# Designing a nanobody against a Sciscionella cupin

An arginine stood out at this site, set in a strand near a pair of glutamates, in a patch otherwise rich in isoleucine and proline. The target was a cupin domain-containing protein from Sciscionella, possibly just one domain of it, and the binder was a 125-residue nanobody. All structures and binding effects here were computed, and would need experiments to confirm them.

Target sequence: MAERQGSIITEIGSWPLDGLPGKEIRLLTVEYPAGVHTPPHRHPGWQLIYVLEGRVTSRMEGEPVQRYEAGQHWFEPREHLHLDAGNDTAERAKILVAYVTEPGQPILVPEV

Starting nanobody: QVQLVESGGGVVQTGDSLMLSCTVSGHVSKAYSVGWFRQTPRKQREFVAAINDELGITIYGNSVKGRFTVSRDNAKNMVYLRMNSLKPEDTAVYFCAVFRGLSFGSTGLDNVLYWGQGTQVTVSS

Predicted starting complex, target first:
């Protein structure tokens, strides 16, 4: 990997899901500086994503590249291979993410 | 065997900056995250910040965003936590940790593989 400024995640909060033992919801933001992409990875939990600023690209295994603008959203199922997530524009991009996971699970696991 | 040794703790005043260092001895895969947790006398362990080089991601807890910066120097086997605009609420024992994947929050502790011994940071009013 070359020297780079990568994506920046900020945790906003997490809460147990009342009535669903063993599940929690986590809220976070991801900022993608211009041209920054996350390498292939999986999410143990499912997530709902809303674009706050700019444009992001997303490619899930077996699907074409998708592009989402500010104000748009999408859903990602558990454990699906995320081949690419990032920002191919010259401007900063930012997303809001709601994760539903089991406590103690990582939010991202690199694909080897 | 991986060993983590923190340094740089101390007593500072509100508004000061401080940099903590963590020396990482032994082999740690780039697929693992290295980061910082903190613990107050109330026995809450709180995620602070972490870096994962394989993913190219830094992650911050809400209470420290914009004030703290995590970084890594792999040539020196060092992980740093630069803490700016310190507040009395930042008073805690700070622990370096190596953990699987990218996780955060109090429940992310189950993924920790190695802990450091901790270093005290005290922020005076």
């Amino acid at each position: 990997m070359a020297e780079r400024q990568g994506s920046i995640i900020t945790e906003i909060g997490s809460w147990p899901l009342d009535g669903l033992p063993g599940k929690e919801i986590r809220l976070l933001t991801v900022e993608y500086p211009a041209g920054v992409h996350t390498p292939p990875h999986r999410h143990p939990g499912w997530q709902l994503i809303y674009v706050l600023e700019g444009r992001v690209t997303s490619r899930m295994e077996g699907e074409p590249v998708q592009r989402y603008e500010a104000g748009q959203h999408w859903f990602e199922p558990r454990e699906h291979l995320h081949l690419d997530a990032g920002n191919d524009t010259a401007e900063r991009a930012k997303i809001l993410v709601a994760y539903v996971t089991e406590p103690g699970q990582p939010i991202l696991v690199p694909e080897v | 065997q991986v060993q983590l040794v923190e340094s740089g703790g101390g007593v500072v005043q509100t508004g000061d900056s401080l940099m903590l260092s963590c020396t990482v001895s032994g082999h740690v895969s780039k697929a693992y995250s290295v980061g910082w947790f903190r613990q107050t006398p109330r026995k809450q362990r709180e995620f602070v910040a972490a870096i994962n080089d394989e993913l190219g991601i830094t992650i911050y807890g809400n209470s420290v965003k914009g004030r703290f910066t995590v970084s890594r120097d792999n040539a020196k086997n060092m992980v740093y936590l630069r803490m700016n605009s310190l507040k009395p609420e930042d008073t805690a024992v700070y622990f370096c940790a190596v953990f699987r994947g990218l996780s955060f929050g109090s429940t992310g502790l189950d993924n920790v593989l190695y802990w450091g011994q901790g270093t005290q940071v005290t922020v005076s009013s």

Numbering runs sequentially along each chain, with no antibody scheme. At the start, the binder's CDR2 and adjoining framework ran along the target's Ser7 to Glu11 strand, while CDR3 met the target's Arg26 and its loop from Pro103 onward. Each candidate was compared with the parent sequence, meaning the best design up to that point.

## 1. L55V and T58I

With L55V and T58I in CDR2, the binder was predicted to underperform the parent sequence. The shorter Val55 still lay against the target's Leu108 and Pro110, and Ile58 kept the strand pairing while reaching the target's Arg4. The losses were in CDR3, notably Leu102's backbone hydrogen bond to the target's Leu108. Both mutations were dropped.

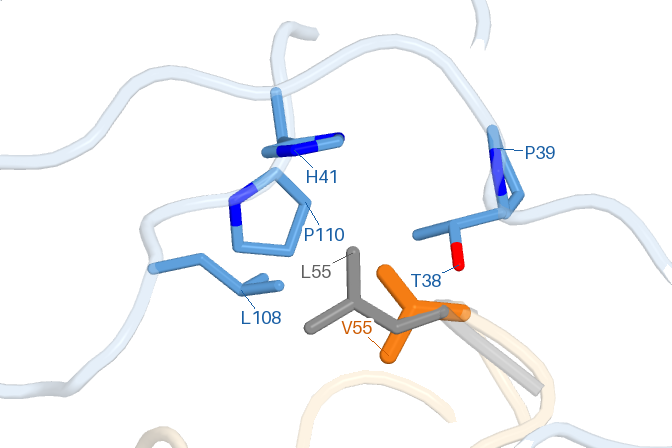
L55V near the target's Pro39, Leu108 and Pro110, with the old side chain gray, the new one orange and target residues blue. Only one of the repeated predictions is pictured each time, with dashes for its possible hydrogen bonds; a bond that most other predictions lack is treated as absent in the text.

## 2. I57H and N111T

With I57H in CDR2 and N111T in CDR3, the target was engaged less well in the model. His57 stayed on the target's Ile9, touched Thr38 and hydrogen-bonded to Ser7. Thr111, however, lost the asparagine's hydrogen bond to the backbone of the target's Gly104, perhaps because its hydroxyl could not reach. Neither mutation was kept.

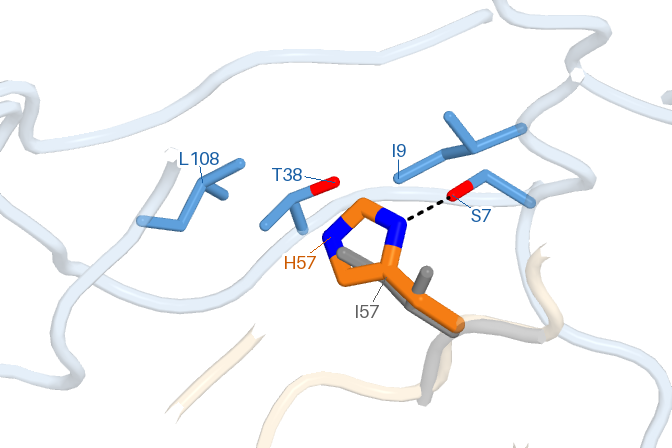
I57H with the target's Ser7, Ile9 and Thr38.

## 3. G101Y and T107S

The G101Y/T107S variant, mutated in CDR3, showed essentially unchanged predicted binding. Tyr101 settled on the target's Pro106 and Pro110, as aromatic rings often do with proline. Ser107 kept the threonine's hydrogen bond to the target's Glu24 but not to Arg26, and the binder's Leu102 lost its bond to Leu108. Gains and losses may have cancelled, and the parent sequence stayed.

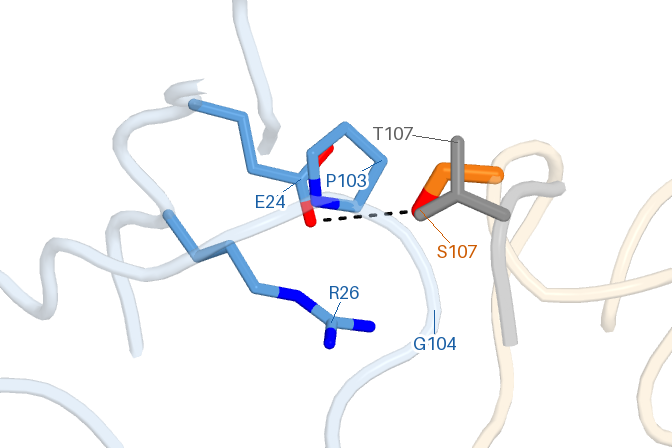
T107S with the target's Glu24, Arg26, Pro103 and Gly104.

## 4. T58Q and F104Q

Predicted affinity for the T58Q/F104Q variant went down. Gln58 preserved the strand pairing. In CDR3, Phe104 had rested on the target's Glu11, Arg26, Leu28 and Ile107, whereas glutamine only grazed Glu11 and Arg26. The binder's Leu102 also lost its backbone bonds, suggesting that CDR3 had loosened. The candidate was discarded.

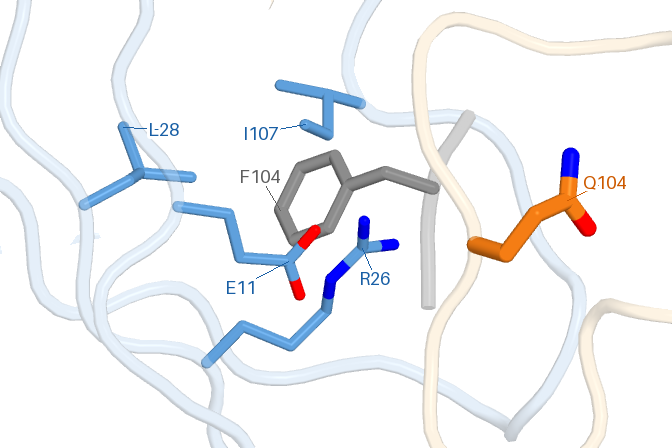
F104Q with the target's Glu11, Arg26, Leu28 and Ile107.

## 5. G56D and N111R

With G56D and N111R in place, the binder was predicted to outbind the parent sequence. Asp56 kept the glycine's backbone bond to the target's Ser7 and added contact with Gly6. Arg111 hydrogen-bonded to the target's Gly104 backbone, as asparagine had, and also leaned against that residue. Either addition might have outweighed the lost bond from the binder's Thr107 to Arg26. Both mutations were carried forward.

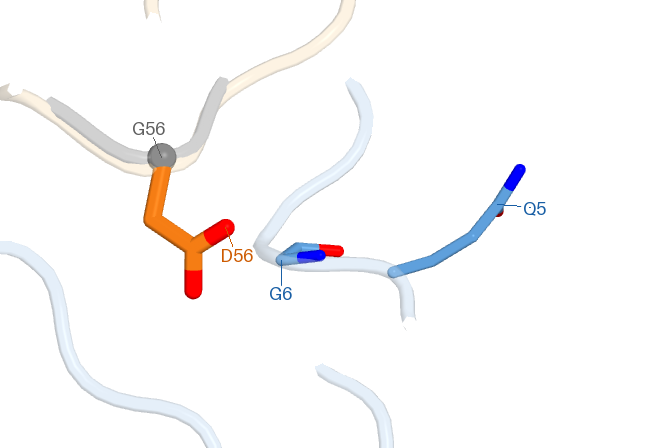
G56D with the target's Gln5 and Gly6.

## 6. G101A and L102V

With G101A and L102V in CDR3, modelled engagement of the target was weaker. Ala101 made no lasting contact where glycine had brushed the surface. Leu102 had both backbone-bonded to and packed against the target's Ile107 and Leu108, but valine kept only the Ile107 bond and the Leu108 packing. The parent sequence was retained.

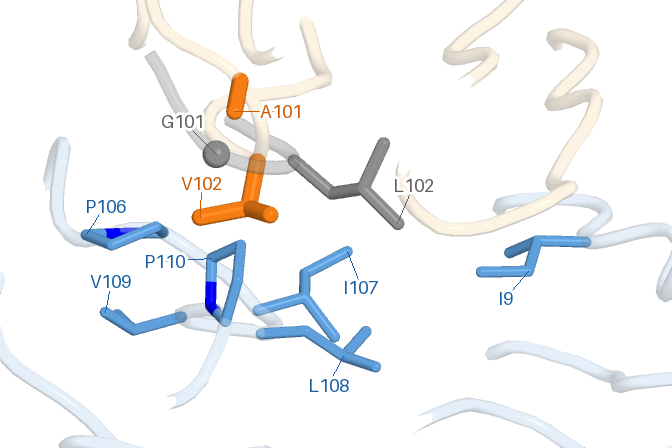
L102V and G101A along the target's Pro106 to Pro110 stretch.

## 7. I57F and L102V

The I57F/L102V variant showed poorer predicted binding. Phe57 sat on the target's Ile9 like the isoleucine before it, gaining no new partner. Val102 touched the target's Ile107 but made no backbone bonds. Shorter and branched close to the main chain, valine may have fitted this loop less well than leucine. Neither mutation survived.

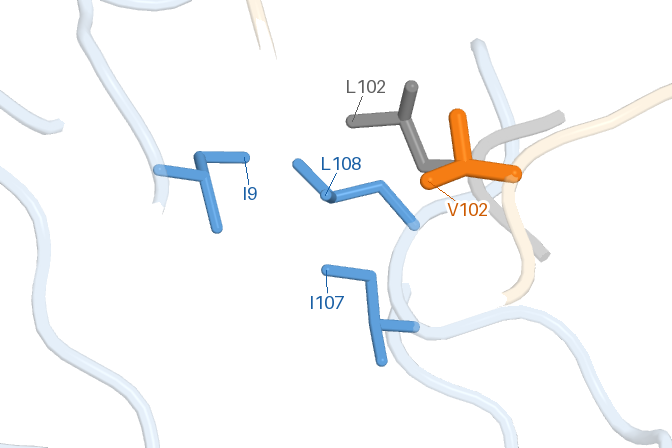
L102V with the target's Ile9, Ile107 and Leu108.

## 8. D56T and I59W

Predicted affinity for the D56T/I59W variant fell sharply, and the candidate was dropped. Asp56 had met the target's Gly6 and Ser7, and Ile59 its Ile9, but the mutant could not be placed reliably on the target. Tryptophan might have crowded the paired strands, though no contacts were available to test that idea.

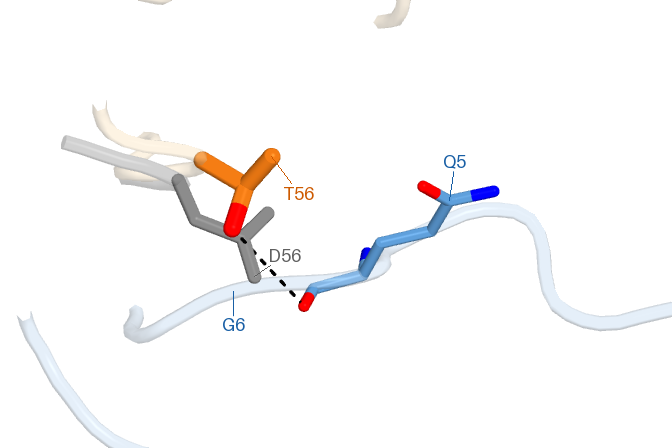
D56T with the target's Gln5 and Gly6.

## 9. R100Y and F104L

With R100Y and F104L in CDR3, the binder appeared to beat the parent sequence in the model. Arg100 had lacked a stable partner, while tyrosine found the target's nonpolar Val109. Leu104 left the phenylalanine's site for the target's Pro106, and the binder's Ser103 gained a hydrogen bond to Glu11 and contact with Ile107. CDR3 seemed to have resettled, and both mutations joined the parent sequence.

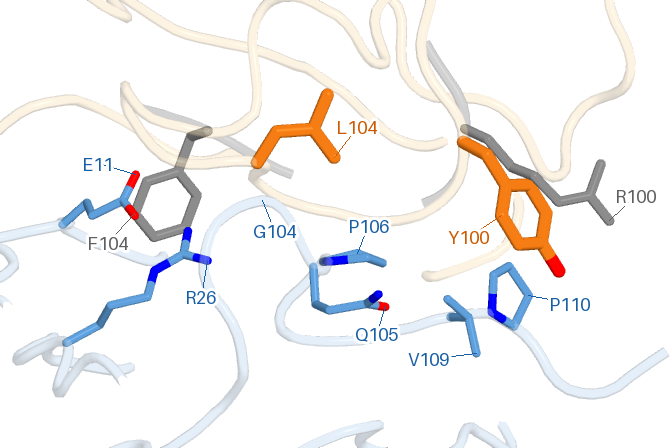
F104L and R100Y with the target's Glu11, Arg26, Pro106 and Val109.

## 10. S103N and G108K

With S103N and G108K in CDR3, the target was predicted to be held less well. Ser103 had hydrogen-bonded to the target's Glu11, Arg26 and Ile107 backbone, whereas the larger asparagine merely touched the target's Gly104. Lys108 added contact with the target's Pro103 and Gly104, apparently too little to replace that polar network. The pair was dropped.

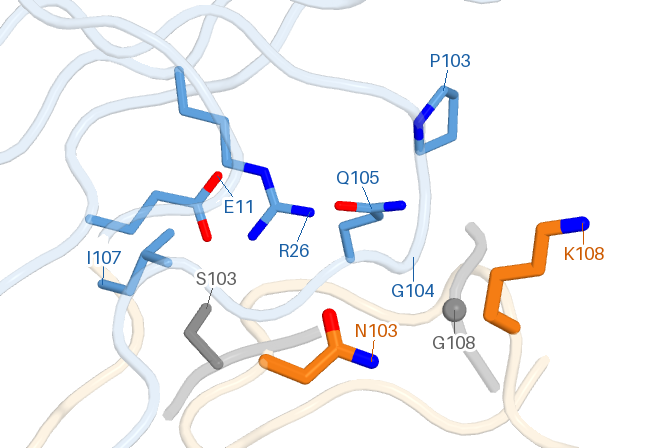
S103N and G108K with the target's Glu11, Arg26, Pro103 and Gly104.

## 11. L102F and G108D

The L102F/G108D variant showed much poorer computed binding. Phe102 kept the backbone bond to the target's Ile107 but lost the Leu108 bond and the leucine's packing, so hydrophobicity alone seemed insufficient. Asp108 moved against the target's Gly104, while the binder's Ser103 lost its bond to Glu11. Neither mutation was kept.

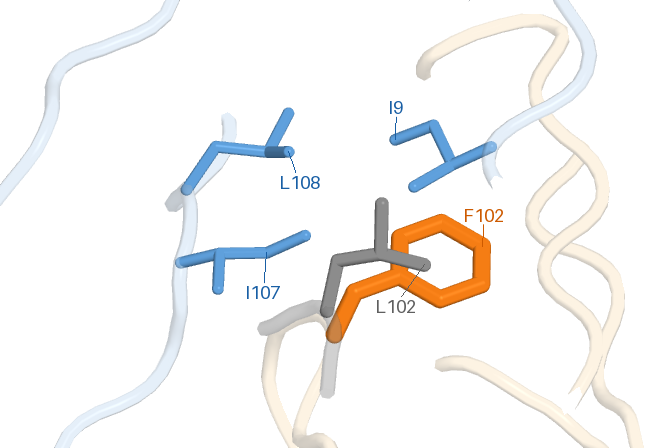
L102F with the target's Ile9, Ile107 and Leu108.

## 12. A31P and G105A

Predicted affinity for the A31P/G105A variant declined. In CDR1, Pro31 firmed up a faint contact with the target's Pro110, while Ala105 in CDR3 only skimmed the surface, much like glycine. CDR2 shifted, perhaps at some cost: Glu54 left the target's Pro110, and Asp56 switched its backbone bond from Ser7 to Gly6. The parent sequence stayed.

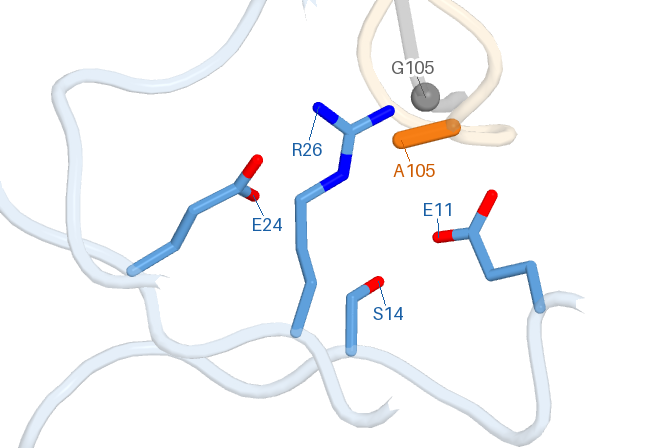
G105A with the target's Glu11, Ser14, Glu24 and Arg26.

## 13. T58S and Y100I

With T58S and Y100I in place, the binder was expected to trail the parent sequence. Ser58 maintained the backbone bonds to the target's Ser7 and Ile9. Ile100 lost the tyrosine's contact with the target's Val109 and hardly reached Pro106, suggesting that the ring's reach had been useful. The candidate was set aside.

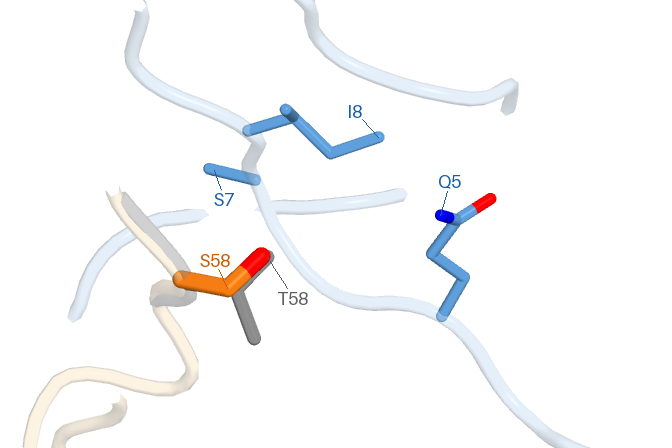
T58S with the target's Gln5, Ser7 and Ile8.

## 14. D56E and T58D

With D56E and T58D in CDR2, modelled engagement of the target worsened. Asp56 formed a salt bridge with the target's Arg4 in this model of the parent sequence, but the longer glutamate lost it and touched Pro39. Asp58 kept the strand pairing, although aspartate generally suits strands poorly. The binder's Leu102 also lost its bond to the target's Ile107. Both mutations were dropped.

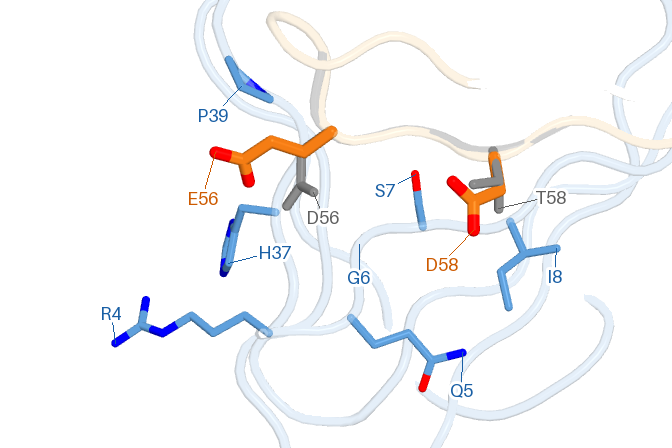
T58D and D56E with the target's Arg4, Ser7, Ile8 and Pro39.

## 15. T58N and I59L

The T58N/I59L variant showed far weaker predicted binding. Asn58 kept the backbone bonds and Leu59 stayed on the target's Ile9, while the binder lost Asp56's salt bridge and Asn62's contact with Thr10. These changes hardly explained so large a drop, though both mutations removed beta-branched residues, which tend to favor strands. The parent sequence was retained.

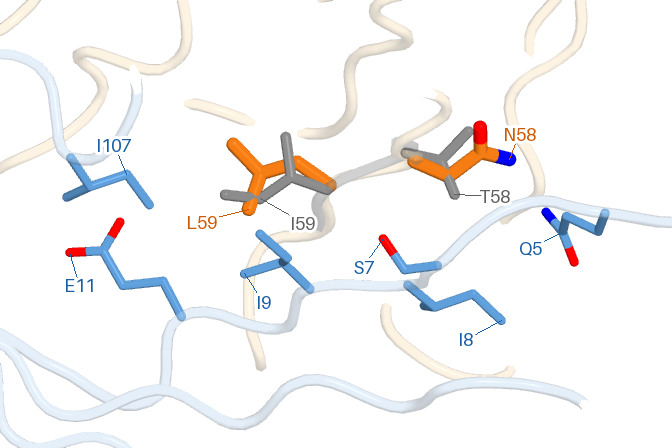
T58N and I59L along the target's Ser7, Ile8 and Ile9.

## 16. L102H and R111Y

Predicted affinity for the L102H/R111Y variant dropped steeply. His102 gave up the leucine's whole hold on the target's Ile107 and Leu108, only brushing Pro106. Tyr111 still touched the target's Gly104 but lacked the arginine's hydrogen bond. CDR3 had probably lost its anchoring at both places, and the candidate was discarded.

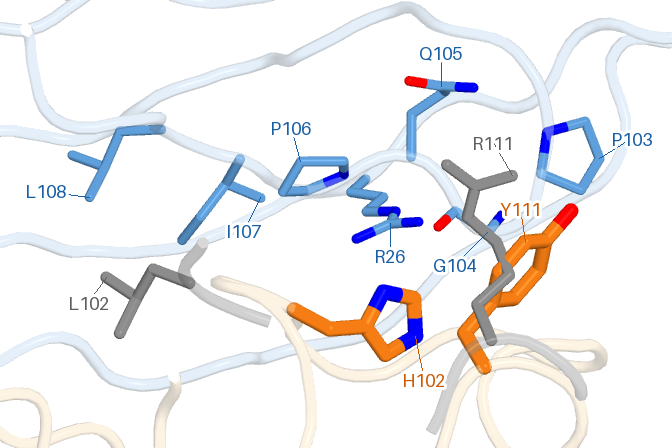
L102H and R111Y with the target's Gly104, Pro106, Ile107 and Leu108.

## 17. L104S and T107S

With L104S and T107S in CDR3, the binder was predicted to surpass the parent sequence. Leu104 had rested on the target's Pro106. Serine instead hydrogen-bonded to Glu11, with its backbone bonding to Arg26, so a small hydroxyl plausibly suited this charged spot. Ser107 kept only glancing contacts, losing the threonine's bond to the target's Gly104, and the binder's Ser103 let go of Glu11. Both mutations were carried forward.

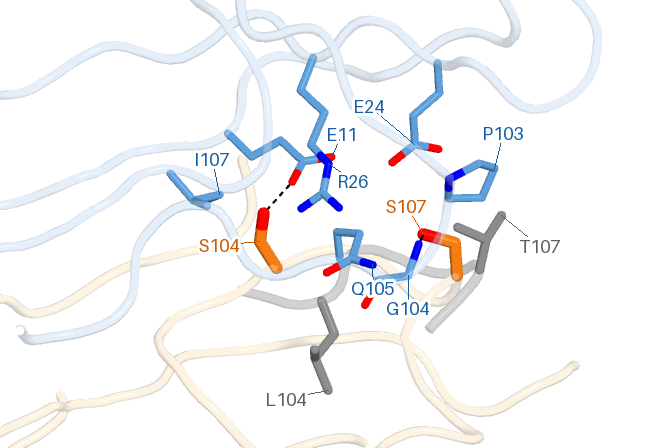
T107S and L104S with the target's Glu11, Glu24, Arg26 and Gly104.

## 18. I57V and G101Y

With I57V and G101Y in place, the target was engaged less well in the prediction. Ile57 had bridged the target's Ile9 and Leu108, whereas valine touched Ser7 and Ile9. Tyr101 covered the target's Pro106, Val109 and Pro110, but the binder's Tyr100 lost Val109 and its Leu102 lost Leu108. The new ring may have displaced its neighbors. Neither mutation was kept.

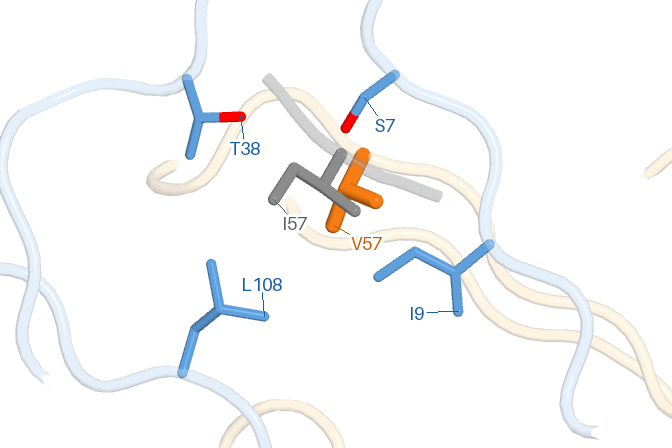
I57V with the target's Ser7, Ile9 and Leu108.

## 19. G101Y and L113D

The G101Y/L113D variant showed poorer predicted binding. Position 113 in CDR3 stayed clear of the target with either side chain. Tyr101 lay on the target's Val109 and Pro110, while the binder's Tyr100 lost its contacts and Leu102 again lost its backbone bond to Leu108, consistent with crowding. The parent sequence stayed.

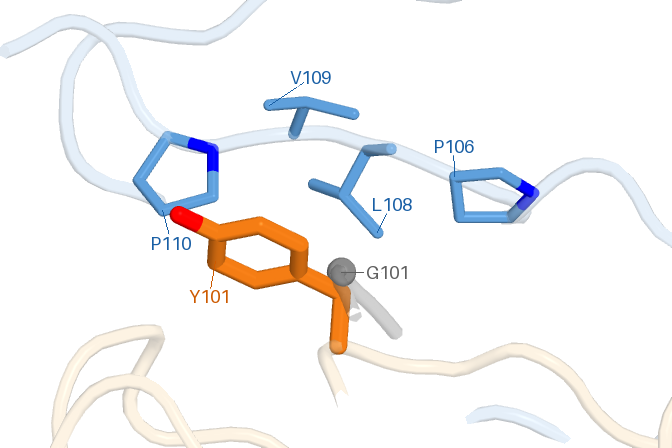
G101Y with the target's Pro106, Leu108, Val109 and Pro110.

## The best design

Candidate 17 was best overall, carrying G56D, R100Y, F104S, T107S and N111R relative to the start. It was predicted to bind far better than the starting nanobody, with a confidently modelled interface.

Final sequence: QVQLVESGGGVVQTGDSLMLSCTVSGHVSKAYSVGWFRQTPRKQREFVAAINDELDITIYGNSVKGRFTVSRDNAKNMVYLRMNSLKPEDTAVYFCAVFYGLSSGSSGLDRVLYWGQGTQVTVSS

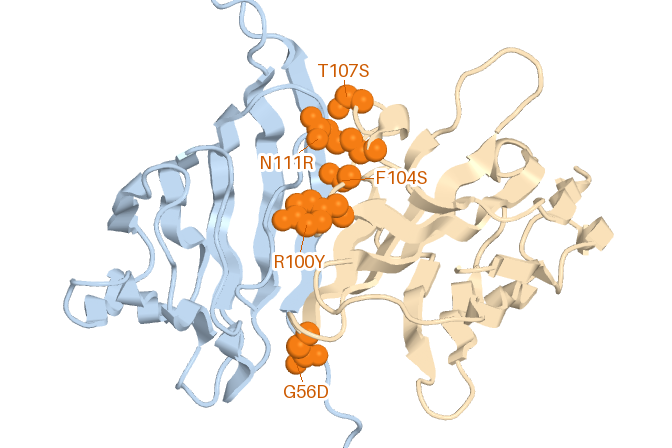
The final complex, with the target pale blue, the binder pale orange and side chains differing from the start as orange spheres.

## What the target wanted

Mutations came in pairs, so preferences at single positions remained inferences.

Along the target's Ser7 to Glu11 strand, the predictions favored backbone pairing through binder positions 56, 58, 60 and 62. Aspartate did best at 56, with beta-branched Ile57, Thr58 and Ile59 following it. Every candidate replacing one of those three fared worse, even with the pairing intact.

On the target's Pro106 to Pro110 stretch, they favored nonpolar contact from the binder's Leu55, Tyr100 and especially Leu102, whose backbone bonded to Ile107 and Leu108. Small hydroxyls at binder positions 103 and 104 suited the target's Arg26 and Glu11, and Arg111 supplied a long hydrogen-bond donor for the target's Gly104 backbone.

The predictions argued against valine or rings at binder position 102, and against larger residues in place of Gly101, Gly105 or Gly108, which never featured in an improvement. Above all, they discouraged buying extra side-chain contact at the price of Leu102's backbone bonds.